Side-chain replacements in a nanobody modelled against Halobellus photosystem reaction center subunit H

The surface that the binder covers is a patch of β-strands and adjoining loops on photosystem reaction center subunit H from Halobellus. The binder is a nanobody (VHH), with three variable loops, CDR1 to CDR3, on a supporting framework. All structures and changes in binding described here are computed, and none has been checked by experiment.

The target sequence, which may be one domain of the protein, is: MGSILAAALTDYEVMTTEGTQLGTVENITMNPKTGDLHALRLGSHDGGSGGYHEIDDGQLIVPADRIEAKEDYLLVRPPK

The starting nanobody sequence is: QVQLVESGGALVQPGGSLRLSCAASGFSLGNYYVRWYRQAPGKEREWVAGIIIRTGHTSYEDSVEGRFTISRDDARNTVYLQMNSLKPEDTAVYYCAAQKLGGRFSRNVYWGQGTQVTVSS

The two are predicted to dock like this:
């Protein structure tokens, strides 16, 4: 029932369940009508894209529904 | 010397069970994400299950969920994979890997040498 500050996600490292290190959270997007978290925008990925698409500036977009767990890392499932 | 060693692989009949072990020496698993992979002959290696040691959070590939259970024994610095209801398609070499959480180094991934599981009549 808690909430977290969106800024607290910044700089979290993101890894897939299969072990691909996707990078760090640089920003998030939200649905402007509902306020729901929509996606993570990741940078600094040395371990590959994990099947996620890069956008023009080299960021990966990871939809929020792929988030599996949050600790000192965000663990995400690979894209469908 | 840092080492992961898998054990417990065997020949079993369909429907049988096995427990695999992944024991770490030379380092503590406490800050690691530990995973099992498997690779059948002529196929790509595939992820099977993972556990975040600090929290006990587990995740599973869809085809094994409900049949396989990953667990930890912190006192023995060991991760287990309990495999139930085994099928011939589970036949593979099973590998464990440990990756340090919070690190930026790809060098924090340790691999074992693998243990053979064969499911056949």
């Amino acid at each position: 029932m808690g909430s977290i500050l969106a800024a607290a996600l910044t700089d979290y490292e993101v890894m897939t369940t299969e072990g691909t290190q996707l990078g760090t959270v640089e920003n998030i997007t939200m649905n402007p009508k509902t306020g729901d978290l929509h996606a993570l925008r990741l940078g600094s990925h040395d371990g590959g894209s994990g099947g996620y698409h890069e956008i023009d500036d080299g960021q990966l977009i990871v939809p929020a529904d792929r988030i599996e767990a949050k600790e000192d890392y965000l663990l995400v499932r690979p894209p469908k | 010397q840092v080492q992961l060693v898998e054990s417990g692989g065997a020949l079993v009949q369909p429907g049988g069970s096995l427990r695999l072990s992944c024991a770490a020496s030379g380092f503590s698993l406490g800050n690691y994400y530990v995973r099992w992979y498997r690779q059948a002959p002529g196929k790509e290696r595939e992820w099977v299950a993972g556990i975040i040691i600090r929290t006990g959070h587990t995740s599973y590939e869809d085809s094994v969920e409900g049949r396989f259970t990953i667990s930890r024994d912190d006192a023995r610095n060991t991760v287990y994979l309990q495999m139930n209801s085994l099928k011939p398609e589970d036949t593979a070499v099973y590998y464990c890997a440990a990756q340090k959480l919070g690190g930026r180094f790809s060098r924090n991934v340790y691999w074992g040498q693998g243990t053979q599981v064969t499911v056949s009549s």

Residues are numbered sequentially along each chain, without an antibody numbering scheme. Each trial makes one replacement in the incumbent, the best design so far, and is judged against it.

Trial 1 makes the replacement L101V in CDR3. The starting design cannot be placed reliably on the target, so no contacts can be assigned to its Leu101. Think of L101V as a large upgrade to predicted binding; the variant becomes the incumbent. The nanobody now takes a defined position, with Val101 against target Tyr73. A compact, β-branched side chain probably fits beside this ring more easily than the longer leucine does.

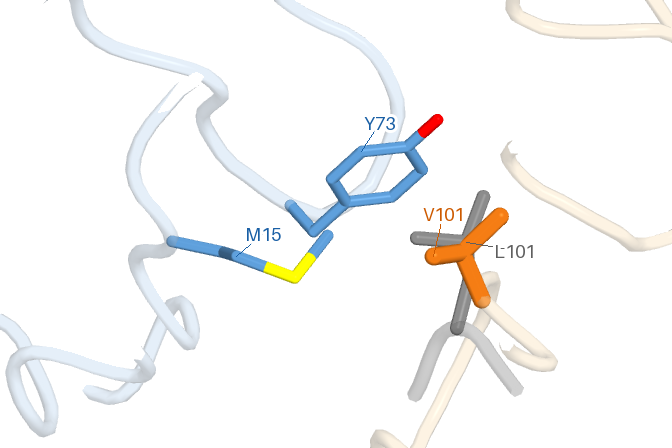
L101V is shown near target Met15 and Tyr73, with the old side chain in gray, the new one in orange and target residues in blue. Only one of the repeated predictions is pictured each time, with dashes for its possible hydrogen bonds; some don't hold up in repeat predictions, and the text doesn't count them.

Trial 2 tests V101M, exchanging the valine that rests on target Tyr73 for a longer, flexible side chain. Carrying V101M, the binder is predicted to attach far less firmly, and valine stays. Met101 still meets Tyr73 and also reaches target Glu71, so touching more residues is no guarantee of improvement. Together with the leucine result, this suggests that the site needs a short side chain and that hydrophobicity alone is insufficient.

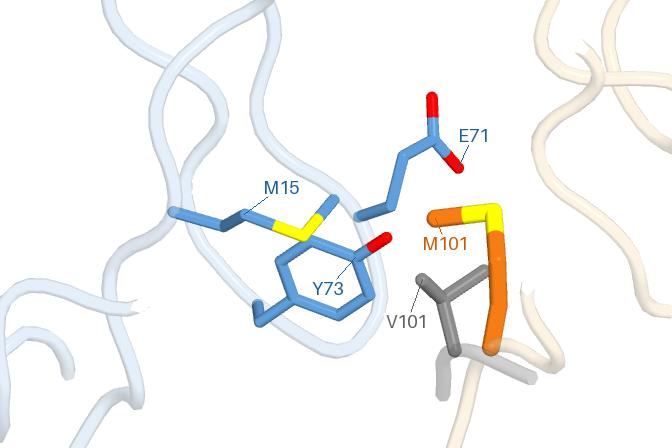
V101M is shown with target Met15, Glu71 and Tyr73.

Trial 3 introduces I52R in CDR2, where Ile52 lies against target Leu75. With I52R, the binder is expected to bind much less tightly, and the incumbent stands. The variant has no dependable placement from which to read contacts. The likely cause is that a long, charged arginine substitutes poorly in a contact between two aliphatic side chains, even with acidic target residues nearby.

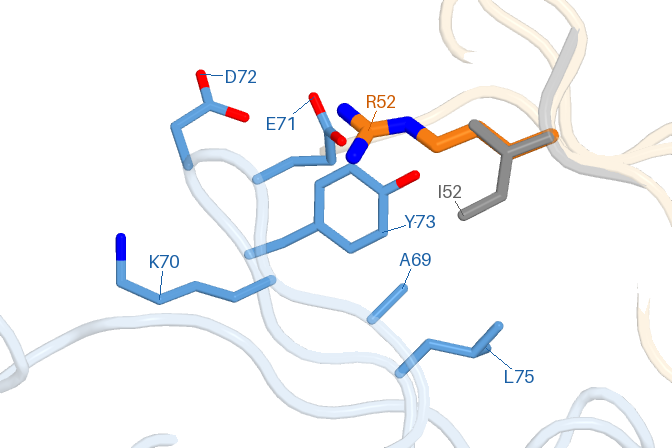
I52R is shown with the variant laid onto the earlier design's pose, beside target Ala69, Lys70, Glu71, Asp72, Tyr73 and Leu75.

Trial 4 reverses a charge in CDR2 with R54D. Arg54 forms a salt bridge with target Glu71. In the predictions, the R54D variant may well bind about as tightly as the incumbent, which keeps its arginine. Asp54 puts a negative charge close to Glu71, and binder Arg35 loses its contact with target Glu18. Both changes look unfavorable, so the contacts do not explain the result, although it suggests that this salt bridge adds little net stability.

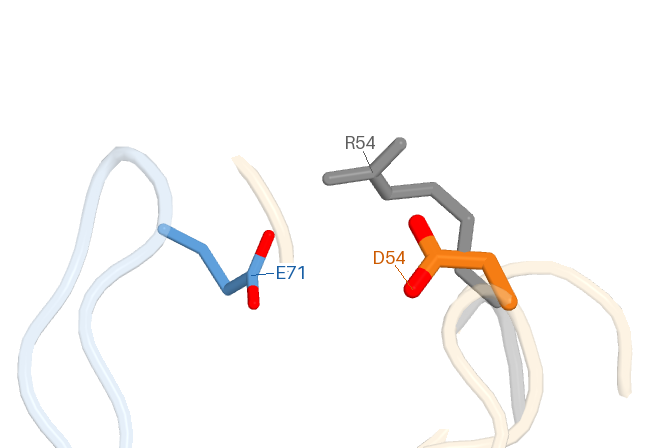
R54D is shown with target Glu71.

Trial 5 places G102F in CDR3, where Gly102 only grazes target Asp72 and Tyr73. The binder bearing G102F is computed to stick far worse than the incumbent, so glycine is retained. The complex no longer has a well-defined arrangement. There may be no room for a phenyl ring here, or the loop may need a backbone conformation that glycine adopts more readily than other residues.

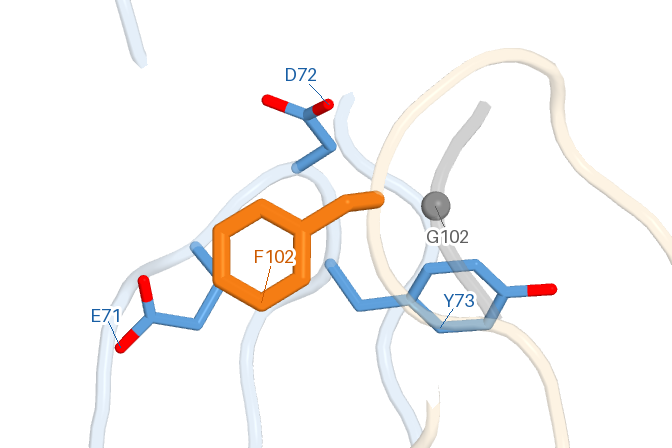
G102F is shown with target Glu71, Asp72 and Tyr73.

Trial 6 tests H57Y in CDR2. His57 hydrogen bonds to both the backbone and the side chain of target Glu68 and sits against that residue and Ala69. Predicted binding after H57Y is worse than that of the incumbent, and histidine stays. Tyr57 makes the same kinds of contact with the same partners, but binder Ser59 no longer rests on Glu68. The larger ring may preserve its own interactions at the cost of its neighbor's fit.

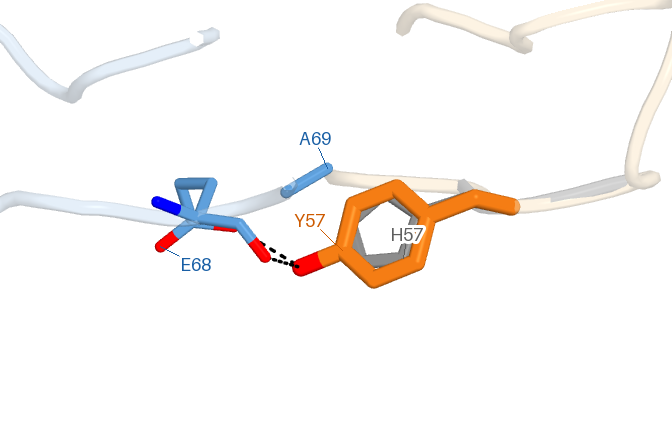
H57Y is shown with target Glu68 and Ala69.

Trial 7 makes R35N in CDR1, where Arg35 lies along the target loop at Glu18 and Gly19. Think of R35N as a large downgrade to modelled binding; it is not carried forward. No trustworthy position emerges for the variant. Asparagine is short and neutral, so it plausibly lacks both the reach to this loop and the attraction that arginine has for its glutamate.

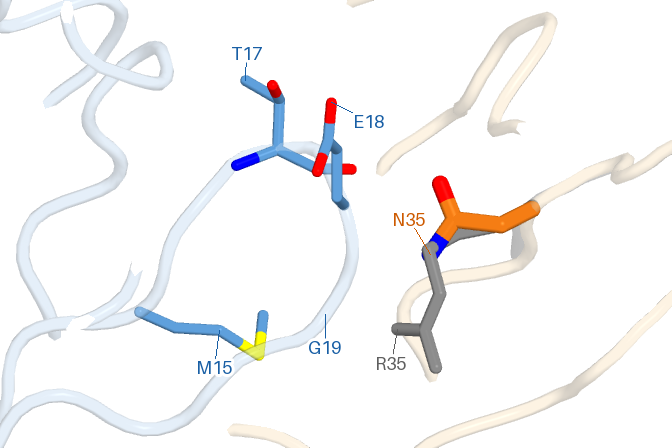
R35N is shown with target Met15, Thr17, Glu18 and Gly19.

Trial 8 applies R54Y to the CDR2 arginine that pairs with target Glu71. Carrying R54Y, the binder is predicted to attach less firmly, and the incumbent is unchanged. Tyr54 finds no lasting partner, and a separate salt bridge, between binder Asp62 and target Arg77, disappears. Because aspartate is tolerated at position 54, losing the Glu71 pairing is unlikely to be the whole cause. The bulky ring may instead shift the way the nanobody sits.

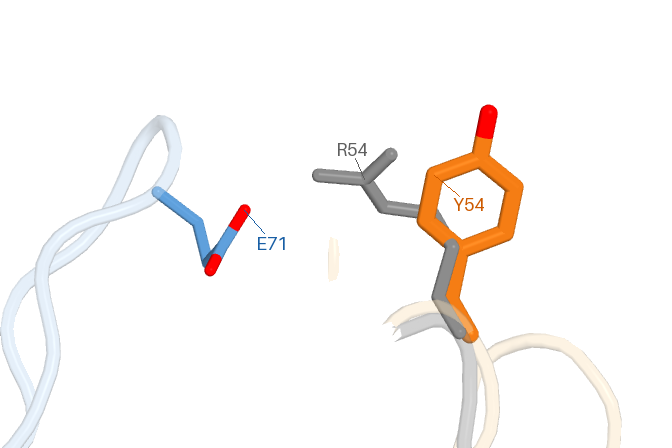
R54Y is shown with target Glu71.

Trial 9 tests R35H, again replacing the CDR1 arginine that contacts target Glu18 and Gly19. With R35H, the binder is expected to bind less tightly, so arginine remains. His35 only brushes target Thr17, Glu18 and Gly19. Binder Tyr37 gains a contact with Glu18, but binder Phe105 loses its backbone hydrogen bond to target Glu13 and its contact with target Val14. Like asparagine, histidine is shorter than arginine and largely uncharged, which points to reach, charge or both mattering here.

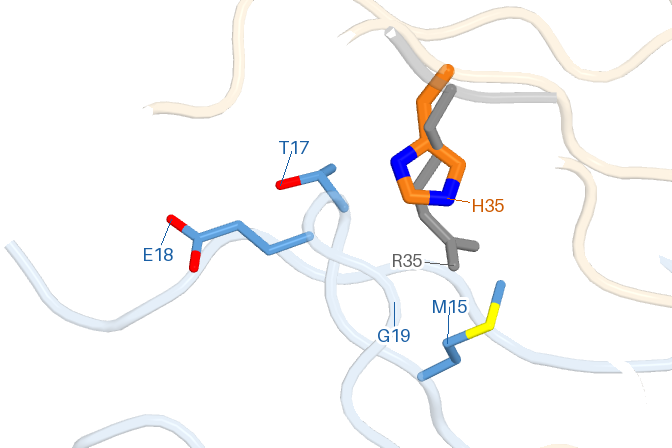
R35H is shown with target Met15, Thr17, Glu18 and Gly19.

Trial 10 introduces Q99I in CDR3, where Gln99 makes only glancing contact with target Met15, Gly19 and Gln21. Taken alone, the Q99I variant is predicted to bind less tightly than the incumbent and is set aside. Ile99 settles against Met15, while the salt bridge from binder Asp62 to target Arg77 is lost. Accommodating a branched, nonpolar side chain here may disturb the wider interface more than the local contact repays.

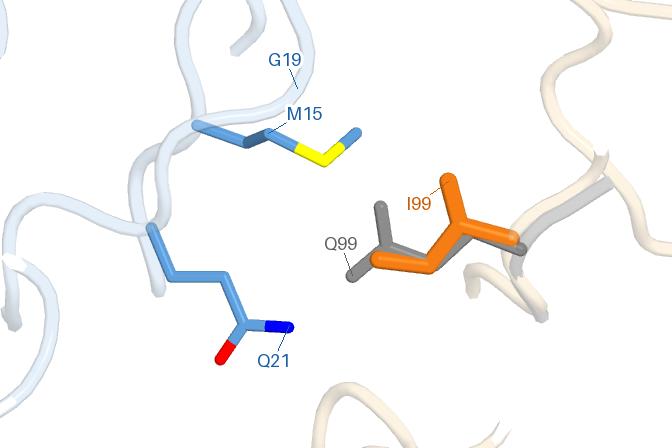
Q99I is shown with target Met15, Gly19 and Gln21.

Trial 11 makes F105I in CDR3. Phe105 forms a backbone hydrogen bond to target Glu13 and lies among Glu13, Val14, Met15, Gln21 and Tyr73 of the target. The binder bearing F105I is computed to stick better than the incumbent and takes its place. Ile105 keeps the hydrogen bond and all those neighbors except Val14. In addition, binder Arg104 gains a salt bridge with Glu13, and binder Ile52 reaches target Glu71. A smaller hydrophobic side chain probably fills the site while letting the surrounding residues sit more favorably.

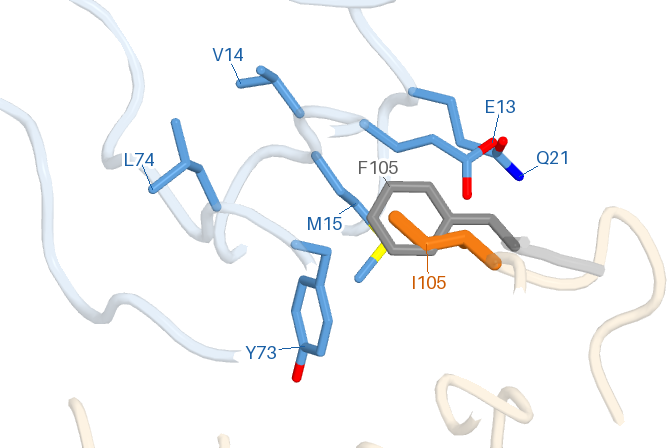
F105I is shown with target Glu13, Val14, Met15, Gln21, Tyr73 and Leu74.

Trial 12 tests R104H in CDR3, where Arg104 now lies against target Glu13 and pairs with its charge. Predicted binding after R104H is on par with that of the incumbent, which keeps arginine. His104 has no salt bridge and scarcely reaches Glu13. The ion pair may be worth little, as often happens when charged groups must shed water to meet, and so it is unlikely to be the main source of the gain from F105I.

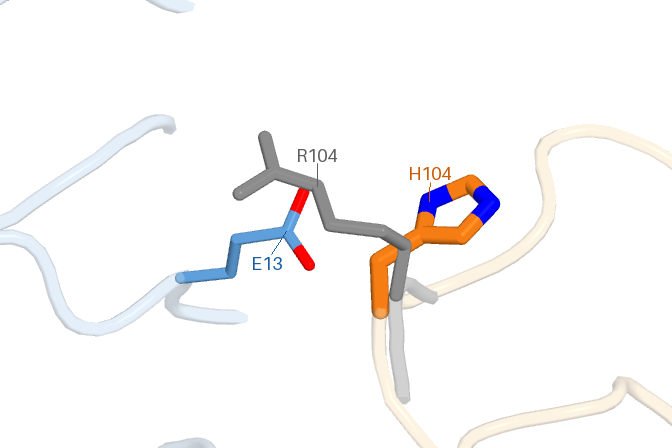
R104H is shown with target Glu13.

Trial 13 applies I105Q to the isoleucine that hydrogen bonds through its backbone to target Glu13 and nestles among target Glu13, Met15, Gln21 and Tyr73. Think of I105Q as a large downgrade to predicted binding; isoleucine stays. Gln105 retains only a faint contact with Glu13, and the salt bridge of binder Arg104 is lost, although binder Gln99 and Val101 now lean on Met15. Since phenylalanine and isoleucine both occupy this site and glutamine does not, it appears to need a nonpolar side chain.

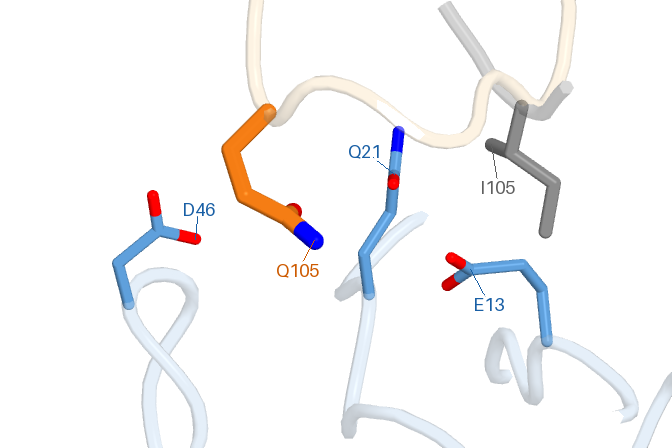
I105Q is shown with the old binder laid onto the new pose, beside target Glu13, Gln21 and Asp46.

Trial 14 places G103R in CDR3, where Gly103 lightly touches target Glu13 and Asp72. Carrying G103R, the binder is predicted to attach more firmly, and it becomes the incumbent. Arg103 lies against Asp72, while binder Arg35 gives up its contact with target Glu18. The added contact and a positive charge near an acidic loop probably account for the gain, though no salt bridge is seen for Arg103.

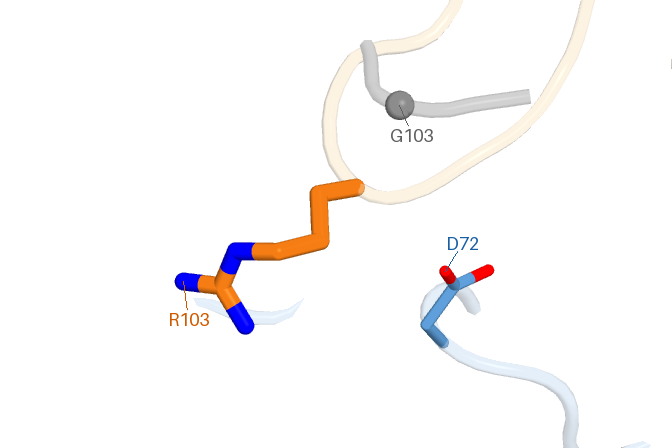
G103R is shown with target Asp72.

Trial 15 tests Q99Y at the CDR3 glutamine that skims target Met15, Gly19 and Gln21. Taken alone, the Q99Y variant is expected to bind far less tightly than the incumbent, and glutamine is kept. Tyr99 presses on Met15 and Gly19 and hydrogen bonds to the Gly19 backbone. These apparently favorable contacts do not explain the loss. Given that isoleucine also fares poorly, the position may tolerate a flexible polar side chain better than a stiffer, more hydrophobic one.

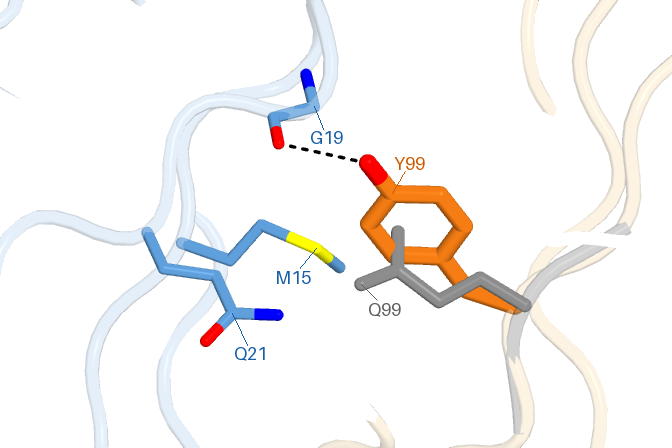
Q99Y is shown with target Met15, Gly19 and Gln21.

Trial 16 removes a CDR3 side chain with R107G. Arg107 has only marginal contact with target Gln21. With R107G, the binder is expected to bind about as tightly, and the incumbent is retained. Gly107 touches Gln21 just as lightly, which suggests that the arginine side chain contributes little to the interface.

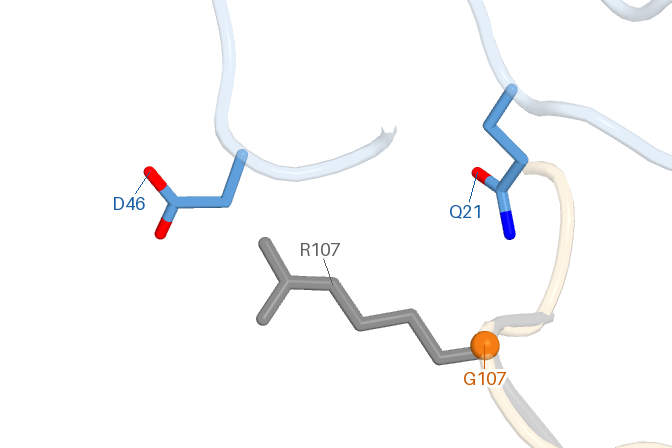
R107G is shown with target Gln21 and Asp46.

The best design overall is the incumbent from trial 14, which carries L101V, F105I and G103R. It is predicted to bind far better than the starting nanobody, and its interface is modelled with confidence.

Its sequence is: QVQLVESGGALVQPGGSLRLSCAASGFSLGNYYVRWYRQAPGKEREWVAGIIIRTGHTSYEDSVEGRFTISRDDARNTVYLQMNSLKPEDTAVYYCAAQKVGRRISRNVYWGQGTQVTVSS

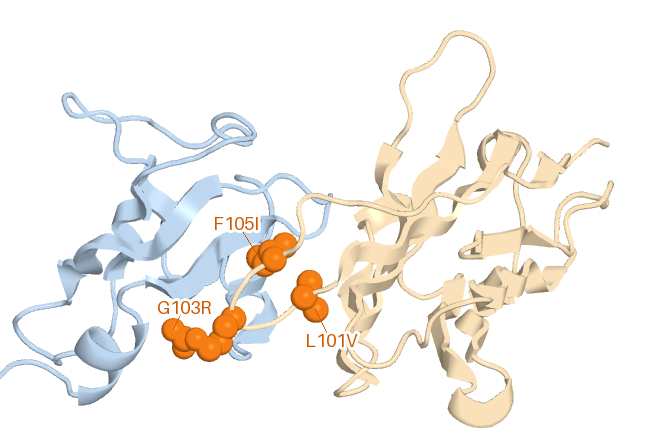
The whole final complex is shown with the target in pale blue, the binder in pale orange and the side chains that differ from the start as orange spheres.

On this target, the predictions favor a CDR3 that fits modestly sized hydrophobic side chains against target Met15 and Tyr73. Binder position 101 prefers valine to leucine or methionine, and position 105 prefers isoleucine to phenylalanine and, by a wide margin, to glutamine. Backbone hydrogen bonds from binder Ile105 and Ser106 to target Glu13 and Gln21 accompany this packing. Within the same loop, glycine is favored over phenylalanine at 102, whereas arginine is favored over glycine at 103, beside target Asp72.

Elsewhere on the binder, the predictions favor an aliphatic Ile52 against target Leu75, a compact, hydrogen-bonding His57 at target Glu68, and a flexible, polar Gln99. They also favor a long, positive Arg35, although it is tested only before its contact with target Glu18 is lost. In the final model, binder Tyr33, Tyr37 and Trp47 hydrogen bond to the target backbone at Thr17 and Glu18, and binder Tyr60 and Asp62 engage target Arg77, but no trial tests these positions.

The predictions weigh against long side chains at binder position 101, a polar one at 105, arginine at 52, shorter neutral ones at 35, isoleucine at 99, and large aromatic rings at 54, 57, 99 and 102. They tolerate aspartate at 54, histidine at 104 and glycine at 107. On the whole, they favor side chains of suitable size and polarity over any single salt bridge or a longer list of contacts.